Antibody Fv substitutions against ferrous iron transport protein A

The target was ferrous iron transport protein A from Clostridium: MGGIPLTFLNIGEKGIVEIIEGSDTITKRLYEMGINKGSNIEIVKNDFGPLIVSLTGSRIAISKGLAQKILINKR

The starting Fv, numbered sequentially along each chain: VH: QVQLVQSGAEVRKPGASVTVSCKTSGYTFTGYNIVWVRQAPGQGLEWMGVIEPDNGKTYFAQKFKGRVTLTRDTSTSTVFMELSSLRSDDTAIYYCARVKKIPLPLMDYEAIAFWGQGTLVTVSS VL: DIVMTQSPLSLPVTPGEAASISCRSSQSLLTPLGDNFLDWYLQKPGQSPQLLIYLASRRHTGVPHRFSGSGSGTEFTLKISRVEAEDVGVYYCMQSLLKYTFGQGTKVEIK

Here is the predicted structure of the unmutated complex.
């Protein structure tokens, strides 16, 4: 019930990270990039290839397989 | 070895449609995206679109939305590009190409590494 | 859209000389993990394009070491340390961060 996969957002849509359902290694790597519970994420690209998101002006490329494990509350 | 073999040259009149085929071999067809790029005579390379062969999803440069259709046939490992409402400035060599994947920590990078031989489409009245 | 601008557009060289081609993007191609989403292609006369460099600086399989890529963010360079006759053709940079955009091309030819 807590959020939807990040991959469900379209270009320009925004969300707040609720939970990350990945391994400790993946979760730690995402945290180092600024992606954790409470992070504000905007979709910049969600077409072919990786998902591109924006956090605080930086653009991060994430595989769709990993992004589907990032659950967000759509704003 | 990866191969992309395109159909032969085509001549069309303005207003018609053309379809270029791209038959692939030497790899698992559904595992890699196919990119379409064209090149008008004496001009540079222009990206047209991408098809994901596993699910059939397509993505286009804004310039070509509404006129280009990409489809695939998984049973023959073939991709098709159809361009409609042809104009004389659509005269170009059309290329299909396959990406290669390079692992990075959060994703696989895709570089356009394997190119078909090109198909000349001439649009003239 | 991200605009890619190459210079020079025409580059006559003598075999054995070094050559340098610049590529500028209208937006940064650098990710926080340090990767630049910029590739280089060569199209020899009468041939399909071929990948030379990906991720700004990594040589594609079989590409001679005289080709090197450098740069970051919005400015990138392809260098050929000693141009050979087989290196003639048109060189393109391409950004892959937001879909695909090619530069205008740089024609390298023997003078």
């Amino acid at each position: 019930m807590g959020g939807i996969p990040l991959t469900f957002l379209n270009i320009g849509e925004k969300g707040i990270v609720e939970i990350i359902e990945g391994s400790d290694t993946i979760t730690k790597r995402l945290y180092e990039m600024g992606i954790n519970k409470g992070s504000n994420i905007e979709i910049v690209k969600n077409d072919f290839g990786p998902l591109i998101v924006s956090l605080t002006g930086s653009r991060i490329a994430i595989s769709k397989g990993l992004a589907q494990k990032i659950l967000i509350n759509k704003r | 070895q990866v191969q992309l073999v395109q159909s032969g040259a085509e001549v069309r009149k303005p207003g018609a449609s053309v379809t270029v085929s791209c038959k692939t071999s030497g790899y698992t067809f559904t595992g890699y995206n196919i990119v379409w790029v064209r090149q008008a005579p004496g001009q540079g390379l222009e990206w047209m679109g991408v098809i994901e062969p596993d699910n059939g999803k397509t993505y286009f440069a804004q310039k070509f939305k509404g006129r280009v259709t990409l489809t695939r046939d998984t049973s023959t490992s073939t991709v098709f590009m159809e361009l409609s409402s042809l104009r004389s400035d659509d005269t170009a060599i059309y290329y299909c190409a396959r990406v290669k994947k390079i692992p990075l920590p959060l994703m696989d990078y895709e570089a356009i590494a394997f190119w078909g031989q090109g198909t000349l489409v001439t649009v003239s009245s | 859209d991200i605009v890619m601008t190459q210079s020079p557009l025409s580059l006559p060289v003598t075999p054995g000389e070094a050559a340098s081609i610049s590529c500028r993007s209208s937006q940064s191609l650098l990710t926080p993990l340090g990767d630049n989403f910029l590739d280089w292609y060569l199209q020899k006369p009468g041939q399909s394009p071929q990948l030379l460099i990906y991720l700004a600086s990594r040589r594609h399989t079989g590409v001679p070491h005289r080709f090197s890529g450098s740069g970051s963010g919005t400015e990138f360079t392809l260098k050929i340390s000693r141009v050979e006759a087989e290196d003639v053709g048109v060189y393109y940079c391409m950004q892959s961060l937001l879909k695909y955009t090619f530069g205008q091309g740089t024609k390298v030819e023997i003078k």

All structures and effects on binding were computed, and none has been tested experimentally.

Round 1. Heavy-chain Pro105→Glu/light-chain Thr31→Val changed a CDR-H3 proline with no stable target contact and a CDR-L1 threonine that grazed target Arg59. Binding rose sharply, per the model. Glu105 formed a salt bridge with target helix residue Arg29, and Val31 packed against target strand residues Ile60 and Ala61. Charge pairing and nonpolar packing may both have contributed, and the pair became the reference.

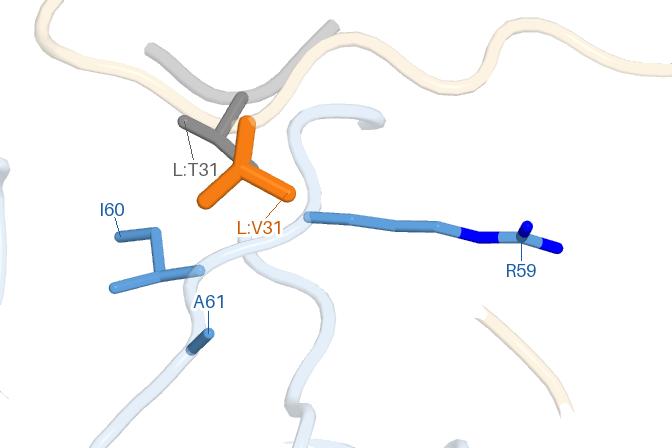
Light-chain Thr31→Val beside target Arg59, Ile60 and Ala61, with the old side chain gray, the new one orange and target residues blue. The close-ups each come from a single predicted structure, whose polar contacts are dashed; a bond that most other predictions lack is treated as absent in the text.

Round 2. Heavy-chain Tyr59→Arg replaced a CDR-H2 ring that lay against target loop residues Asp47 and Phe48. For this variant, predicted binding was far lower. The complex could not be modeled with confidence, leaving no contacts to explain the drop. Tyr59 stayed.

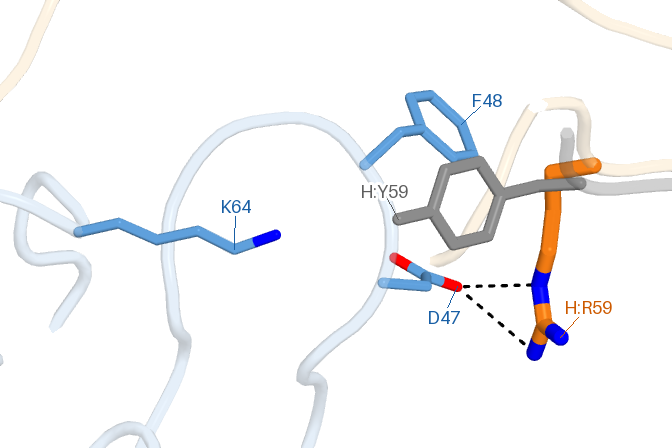
Heavy-chain Tyr59→Arg with target Asp47, Phe48 and Lys64.

Round 3. Light-chain Tyr100→Phe removed the hydroxyl from a CDR-L3 residue resting on target Phe48. This change within the binding region disfavored predicted binding and was dropped. Phe100 still met Phe48, so the hydroxyl seemed to matter in a way the contacts did not reveal.

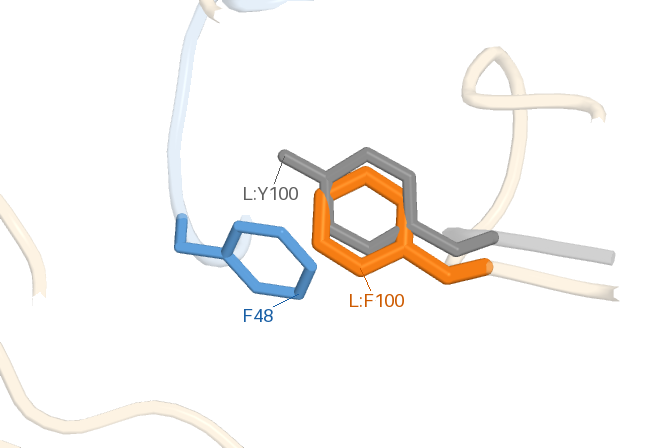
Light-chain Tyr100→Phe with target Phe48.

Round 4. Light-chain Tyr100→Met put a flexible side chain in place of the same ring beside target Phe48. Predicted affinity went down, and Tyr100 was kept. Methionine also reached Phe48, suggesting that nonpolar contact alone could not reproduce what tyrosine offered.

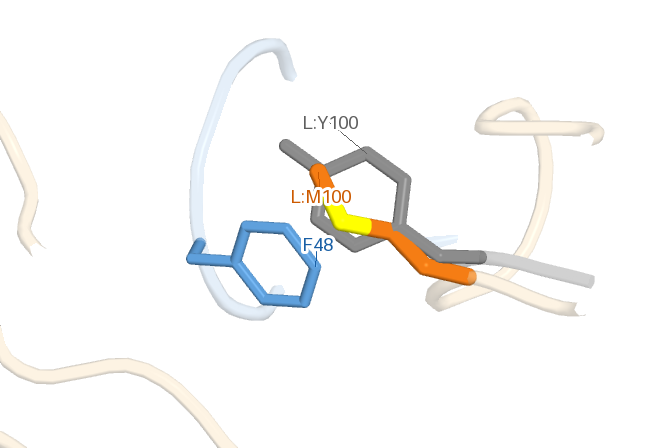
Light-chain Tyr100→Met with target Phe48.

Round 5. Heavy-chain Val50→Thr/light-chain Ser28→His altered a CDR-H2 valine packed against target Phe48 and a CDR-L1 serine at the edge of target Arg59. The pair hindered modeled binding and was discarded. Thr50 still touched Phe48, and His28 made a backbone hydrogen bond to Arg59, while light-chain Gln27 lost its bond to that residue. Either that exchange or a hydroxyl beside the nonpolar Phe48 ring could have been the cost.

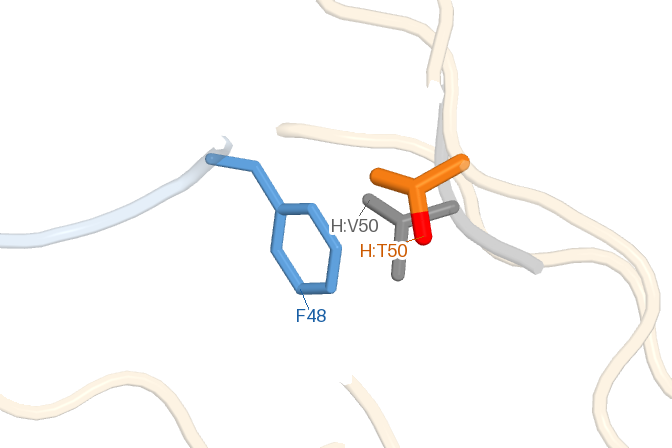
Heavy-chain Val50→Thr with target Phe48.

Round 6. Heavy-chain Tyr59→Leu placed a branched aliphatic residue where the ring met target Asp47 and Phe48. When it entered the reference, predicted binding was greatly weakened. Leu59 kept both contacts, but heavy-chain Trp47 and light-chain Lys99 and Tyr100 all lost Phe48. Leucine apparently disturbed the cluster around that ring, and it was not retained.

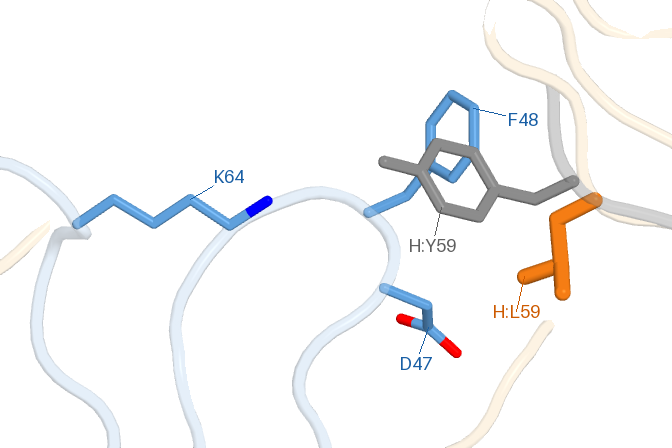
Heavy-chain Tyr59→Leu with target Asp47, Phe48 and Lys64.

Round 7. Heavy-chain Tyr59→Met/Leu106→Glu changed the tyrosine on target Asp47 and Phe48, along with a CDR-H3 leucine that packed against target Met33 and Leu66 and hydrogen-bonded backbone to backbone with target Ser63. Binding fell steeply, per the model, and the pair was rejected. No reliable complex emerged. Burying a carboxylate among nonpolar helix residues would be costly, though Met59 may have shared responsibility.

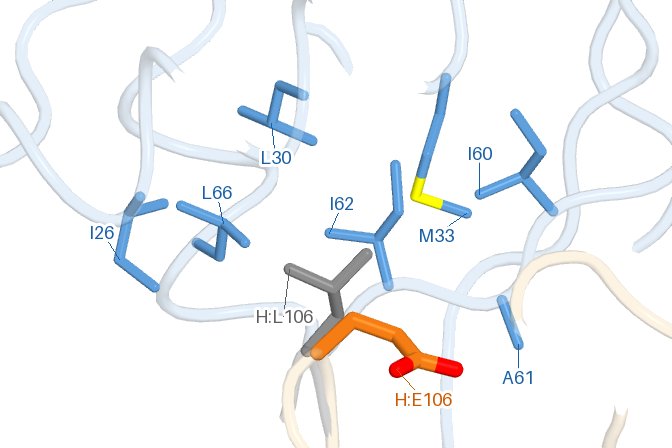
Heavy-chain Leu106→Glu, overlaid on the earlier design's pose, with target Ile26, Leu30, Met33, Ile60, Ala61, Ile62 and Leu66.

Round 8. Light-chain Pro32→Lys replaced a CDR-L1 proline that only brushed target Met33 and Arg59 in the reference. For this variant, computed binding was higher, and it became the reference. Lys32 packed against target Met33 and Ile60, hydrogen-bonded to the Met33 backbone, and paired its own backbone with that of Arg59. Light-chain Ser28 also gained a backbone hydrogen bond to Arg59. Lysine's reach and its backbone NH, which proline lacks, probably enabled the closer fit.

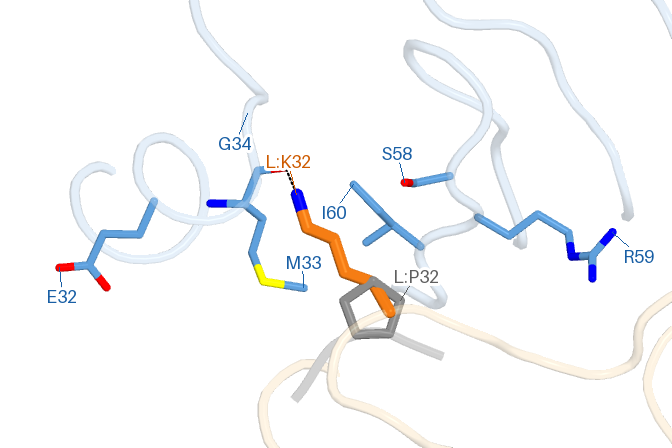
Light-chain Pro32→Lys with target Glu32, Met33, Gly34, Ser58, Arg59 and Ile60.

Round 9. Heavy-chain Glu105→Gln/light-chain Leu98→Met neutralized the salt-bridge partner of target Arg29 and changed a CDR-L3 leucine on target Val44. Together they had a neutral influence on predicted binding and were not adopted. Gln105 made a backbone hydrogen bond to Arg29 and touched target Met33, while Met98 stayed on Val44. These contacts, with added packing nearby, may have offset the lost salt bridge.

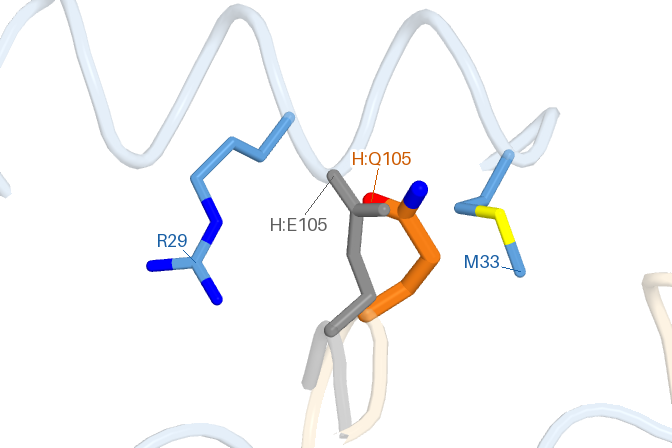
Heavy-chain Glu105→Gln with target Arg29 and Met33.

Round 10. Heavy-chain Glu52→Tyr/Tyr59→Arg changed a CDR-H2 glutamate that skimmed target Asp47, Phe48, Gly49 and Lys64, plus the tyrosine on Asp47 and Phe48. Predicted affinity went far down, so the reference stood. Tyr52 found no lasting contact, and light-chain Leu97 lost target Ile52. The new arginine kept tyrosine's contacts and formed a salt bridge with Asp47, but that pairing evidently did not rescue the variant.

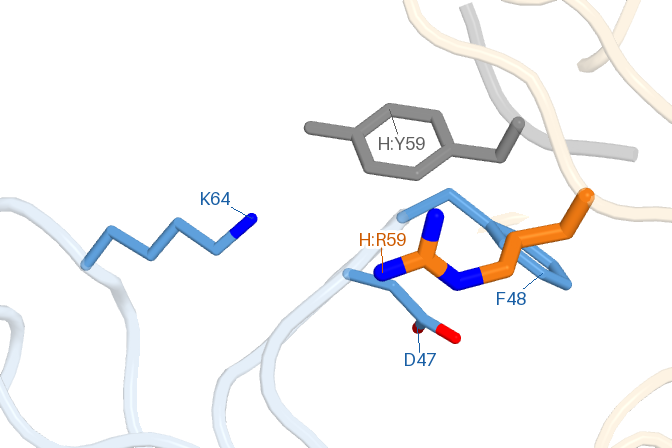
Heavy-chain Tyr59→Arg with target Asp47, Phe48 and Lys64.

Round 11. Light-chain Gln27→Asp/Val31→Tyr changed two CDR-L1 residues, a glutamine then barely reaching target Arg59 and a valine against target Arg59, Ile60 and Ala61. The pair strongly hindered modeled binding and was set aside. Asp27 made no stable contact despite its complementary charge, and Tyr31 kept Ile60 and Ala61 but lost Arg59. Aspartate may have been too short, or tyrosine too bulky.

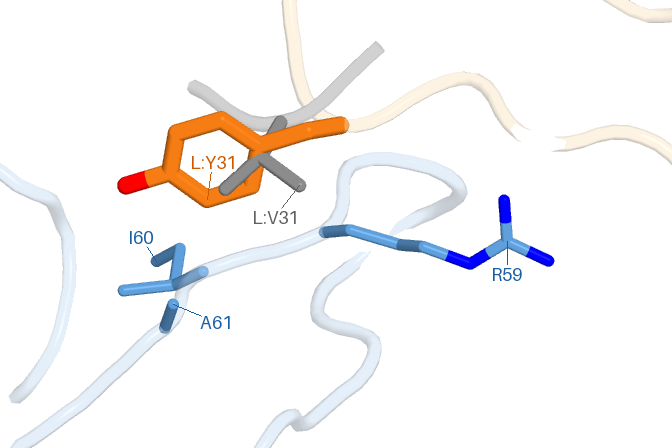
Light-chain Val31→Tyr with target Arg59, Ile60 and Ala61.

Round 12. Light-chain Leu33→Asn/Lys99→Gly replaced a CDR-L1 leucine on target Met33 and a CDR-L3 lysine on target Asp47 and Phe48. When both were introduced, predicted binding improved, giving a new reference. Asn33 kept Met33 and reached target Ala61, hydrogen-bonding to its backbone, while Gly99 only grazed target Lys45 and Phe48. Light-chain Lys32 gained target Ser58 and Phe37 gained Ala61, although Val31 left Ile60 and Ala61 and Ser28 lost its bond to Arg59. An amide suits exposed strand backbone, but glycine's share of the gain was not separable.

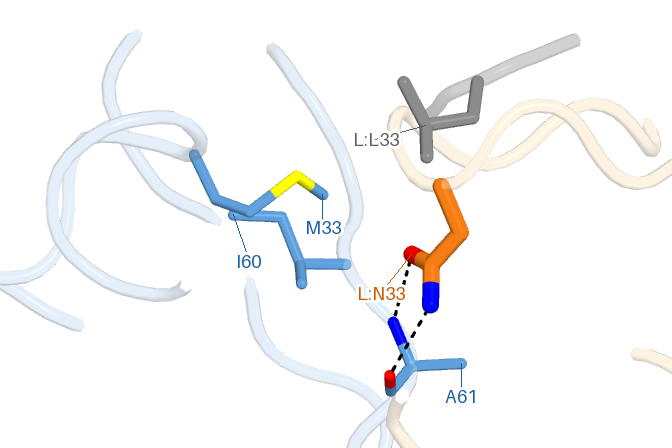
Light-chain Leu33→Asn with target Met33, Ile60 and Ala61.

Round 13. Heavy-chain Leu106→Gln made the residue on target Met33 and Leu66 polar. Binding dropped sharply, per the model, and Leu106 stayed. Gln106 preserved the Met33 contact and the backbone bond to target Ser63 but lost Leu66, and the salt bridge from heavy-chain Glu105 to target Arg29 broke. As round 7 had suggested, this patch seemed to need a hydrophobic side chain.

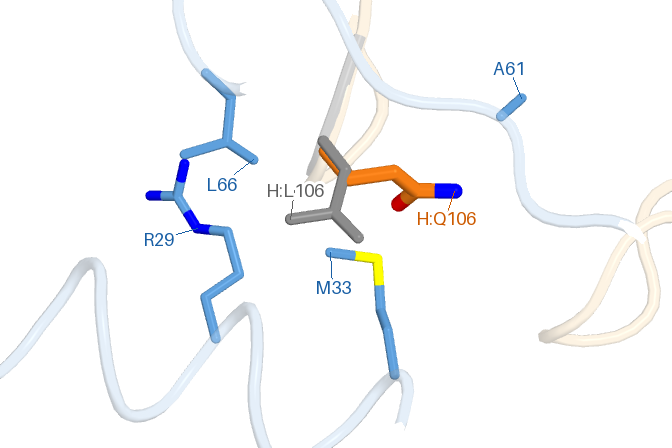
Heavy-chain Leu106→Gln with target Arg29, Met33, Ala61 and Leu66.

Round 14. Light-chain Val31→Gln lengthened a residue that now packed only against target Arg59. For this variant, computed binding was lower, and valine was kept. Gln31 still met Arg59, but light-chain Asn33 lost target Met33 and Ala61, including its hydrogen bond. The longer side chain probably shifted its neighbor in the loop.

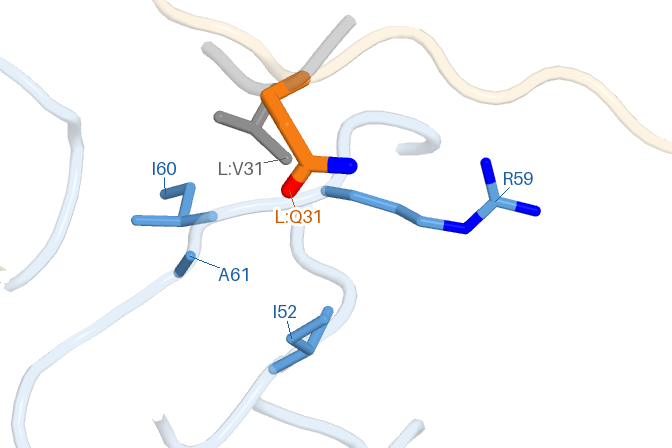
Light-chain Val31→Gln with target Ile52, Arg59, Ile60 and Ala61.

Round 15. Heavy-chain Tyr59→Val/Leu106→Ile changed the residue on target Asp47 and Phe48 and the one on target Met33 and Leu66. The pair had little influence on predicted binding and was not carried forward. Both positions kept their contacts, including the backbone bond to target Ser63. Isoleucine plausibly preserved the nonpolar fit, but the contacts did not fully explain why valine was tolerated here when leucine had not been in round 6.

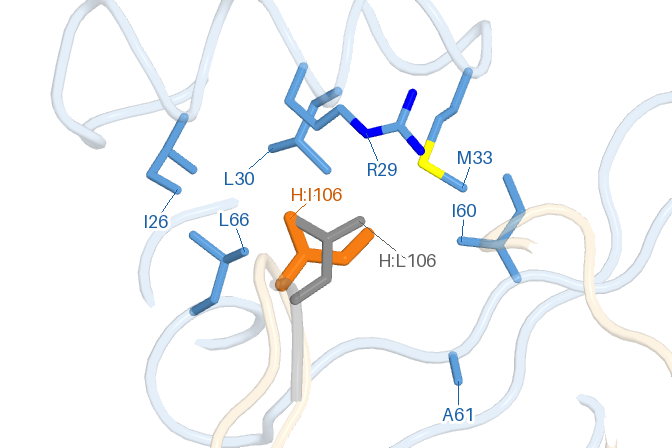
Heavy-chain Leu106→Ile with target Ile26, Arg29, Leu30, Met33, Ile60, Ala61 and Leu66.

Round 16. Heavy-chain Tyr59→Lys/light-chain Ser28→Tyr replaced the ring on target Asp47 and Phe48 and the serine grazing target Arg59. Predicted affinity stayed about the same, as did the reference. Lys59 held both contacts and added a salt bridge to Asp47, while Tyr28 had no consistent partner. Arginine had made the same bridge in round 10, so charge alone could not explain the differing results.

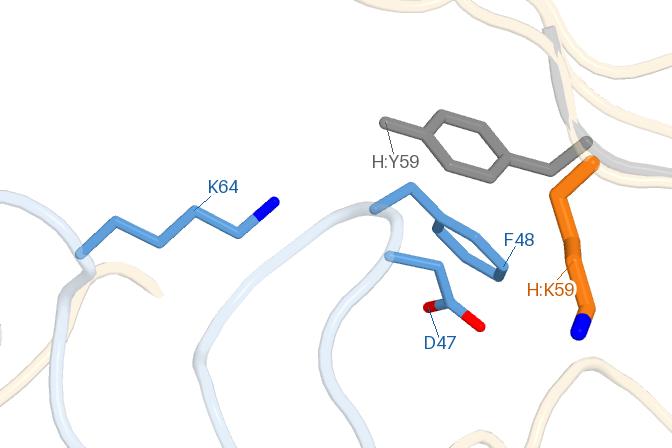
Heavy-chain Tyr59→Lys with target Asp47, Phe48 and Lys64.

Round 17. Heavy-chain Glu52→Leu/light-chain His60→Asp changed the glutamate skimming target Asp47, Phe48, Gly49 and Lys64, and a CDR-L2 histidine without stable target contact. The pair was roughly binding-neutral in the model and was left out. Leu52 only brushed Phe48 and Asp60 engaged nothing consistently, as might be expected of peripheral positions.

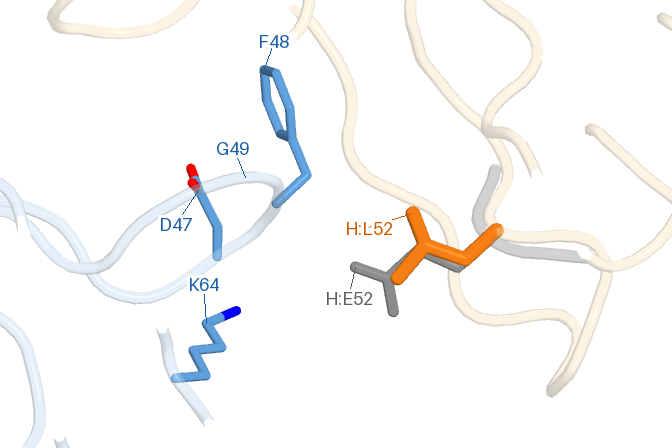
Heavy-chain Glu52→Leu with target Asp47, Phe48, Gly49 and Lys64.

Round 18. Light-chain Val31→Tyr/Leu98→Trp enlarged residues resting on target Arg59 and Lys45, respectively. When both entered the reference, predicted binding was greatly weakened, and neither was kept. Tyr31 spread across target Ile52, Arg59, Ile60 and Ala61, and Trp98 covered target Val44 and Lys45. However, light-chain Phe37 lost Ile52 and Ala61, and Gln27 lost its hydrogen bond to Arg59. The added bulk seemed to displace useful contacts.

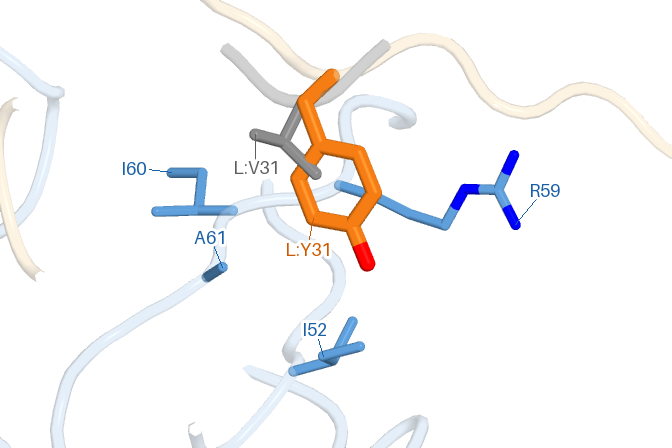
Light-chain Val31→Tyr with target Ile52, Arg59, Ile60 and Ala61.

The best design came from round 12 and was predicted to bind far better than the start. It carried heavy-chain Pro105→Glu and light-chain Thr31→Val/Pro32→Lys/Leu33→Asn/Lys99→Gly: VH: QVQLVQSGAEVRKPGASVTVSCKTSGYTFTGYNIVWVRQAPGQGLEWMGVIEPDNGKTYFAQKFKGRVTLTRDTSTSTVFMELSSLRSDDTAIYYCARVKKIPLELMDYEAIAFWGQGTLVTVSS VL: DIVMTQSPLSLPVTPGEAASISCRSSQSLLVKNGDNFLDWYLQKPGQSPQLLIYLASRRHTGVPHRFSGSGSGTEFTLKISRVEAEDVGVYYCMQSLLGYTFGQGTKVEIK

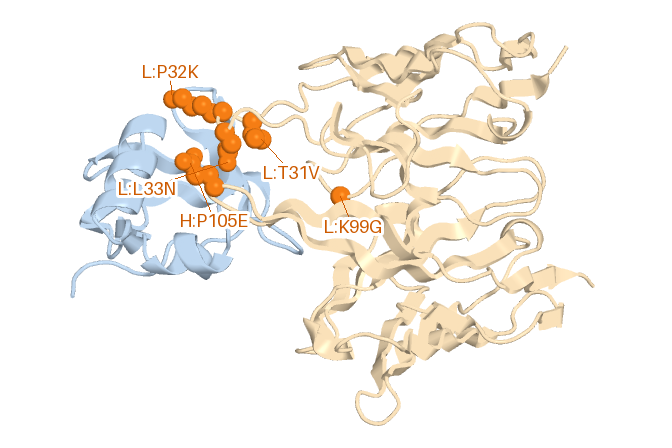
The final complex, with the target pale blue, the binder pale orange and side chains that differ from the start as orange spheres.

The predictions favored enclosing target Phe48 with heavy-chain Trp47, Val50 and Tyr59 and light-chain Tyr100, where tyrosine outperformed phenylalanine and methionine. At heavy-chain position 59, valine and lysine were tolerated in paired substitutions, while variants with arginine, leucine or methionine fared badly. In CDR-H3, the models favored an aliphatic residue at 106 against target Met33 and Leu66, with Met107 on target Pro50 and Ala61 to Ser63. Glutamate or glutamine at 105 suited target Arg29.

Along the target strand from Ser58 to Ala61, the predictions favored a compact light-chain Val31, followed by Lys32 and Asn33 making hydrogen bonds to target backbone. They argued against polar residues at heavy-chain 106, larger ones at light-chain 31, and new contacts gained by displacing those of neighbors.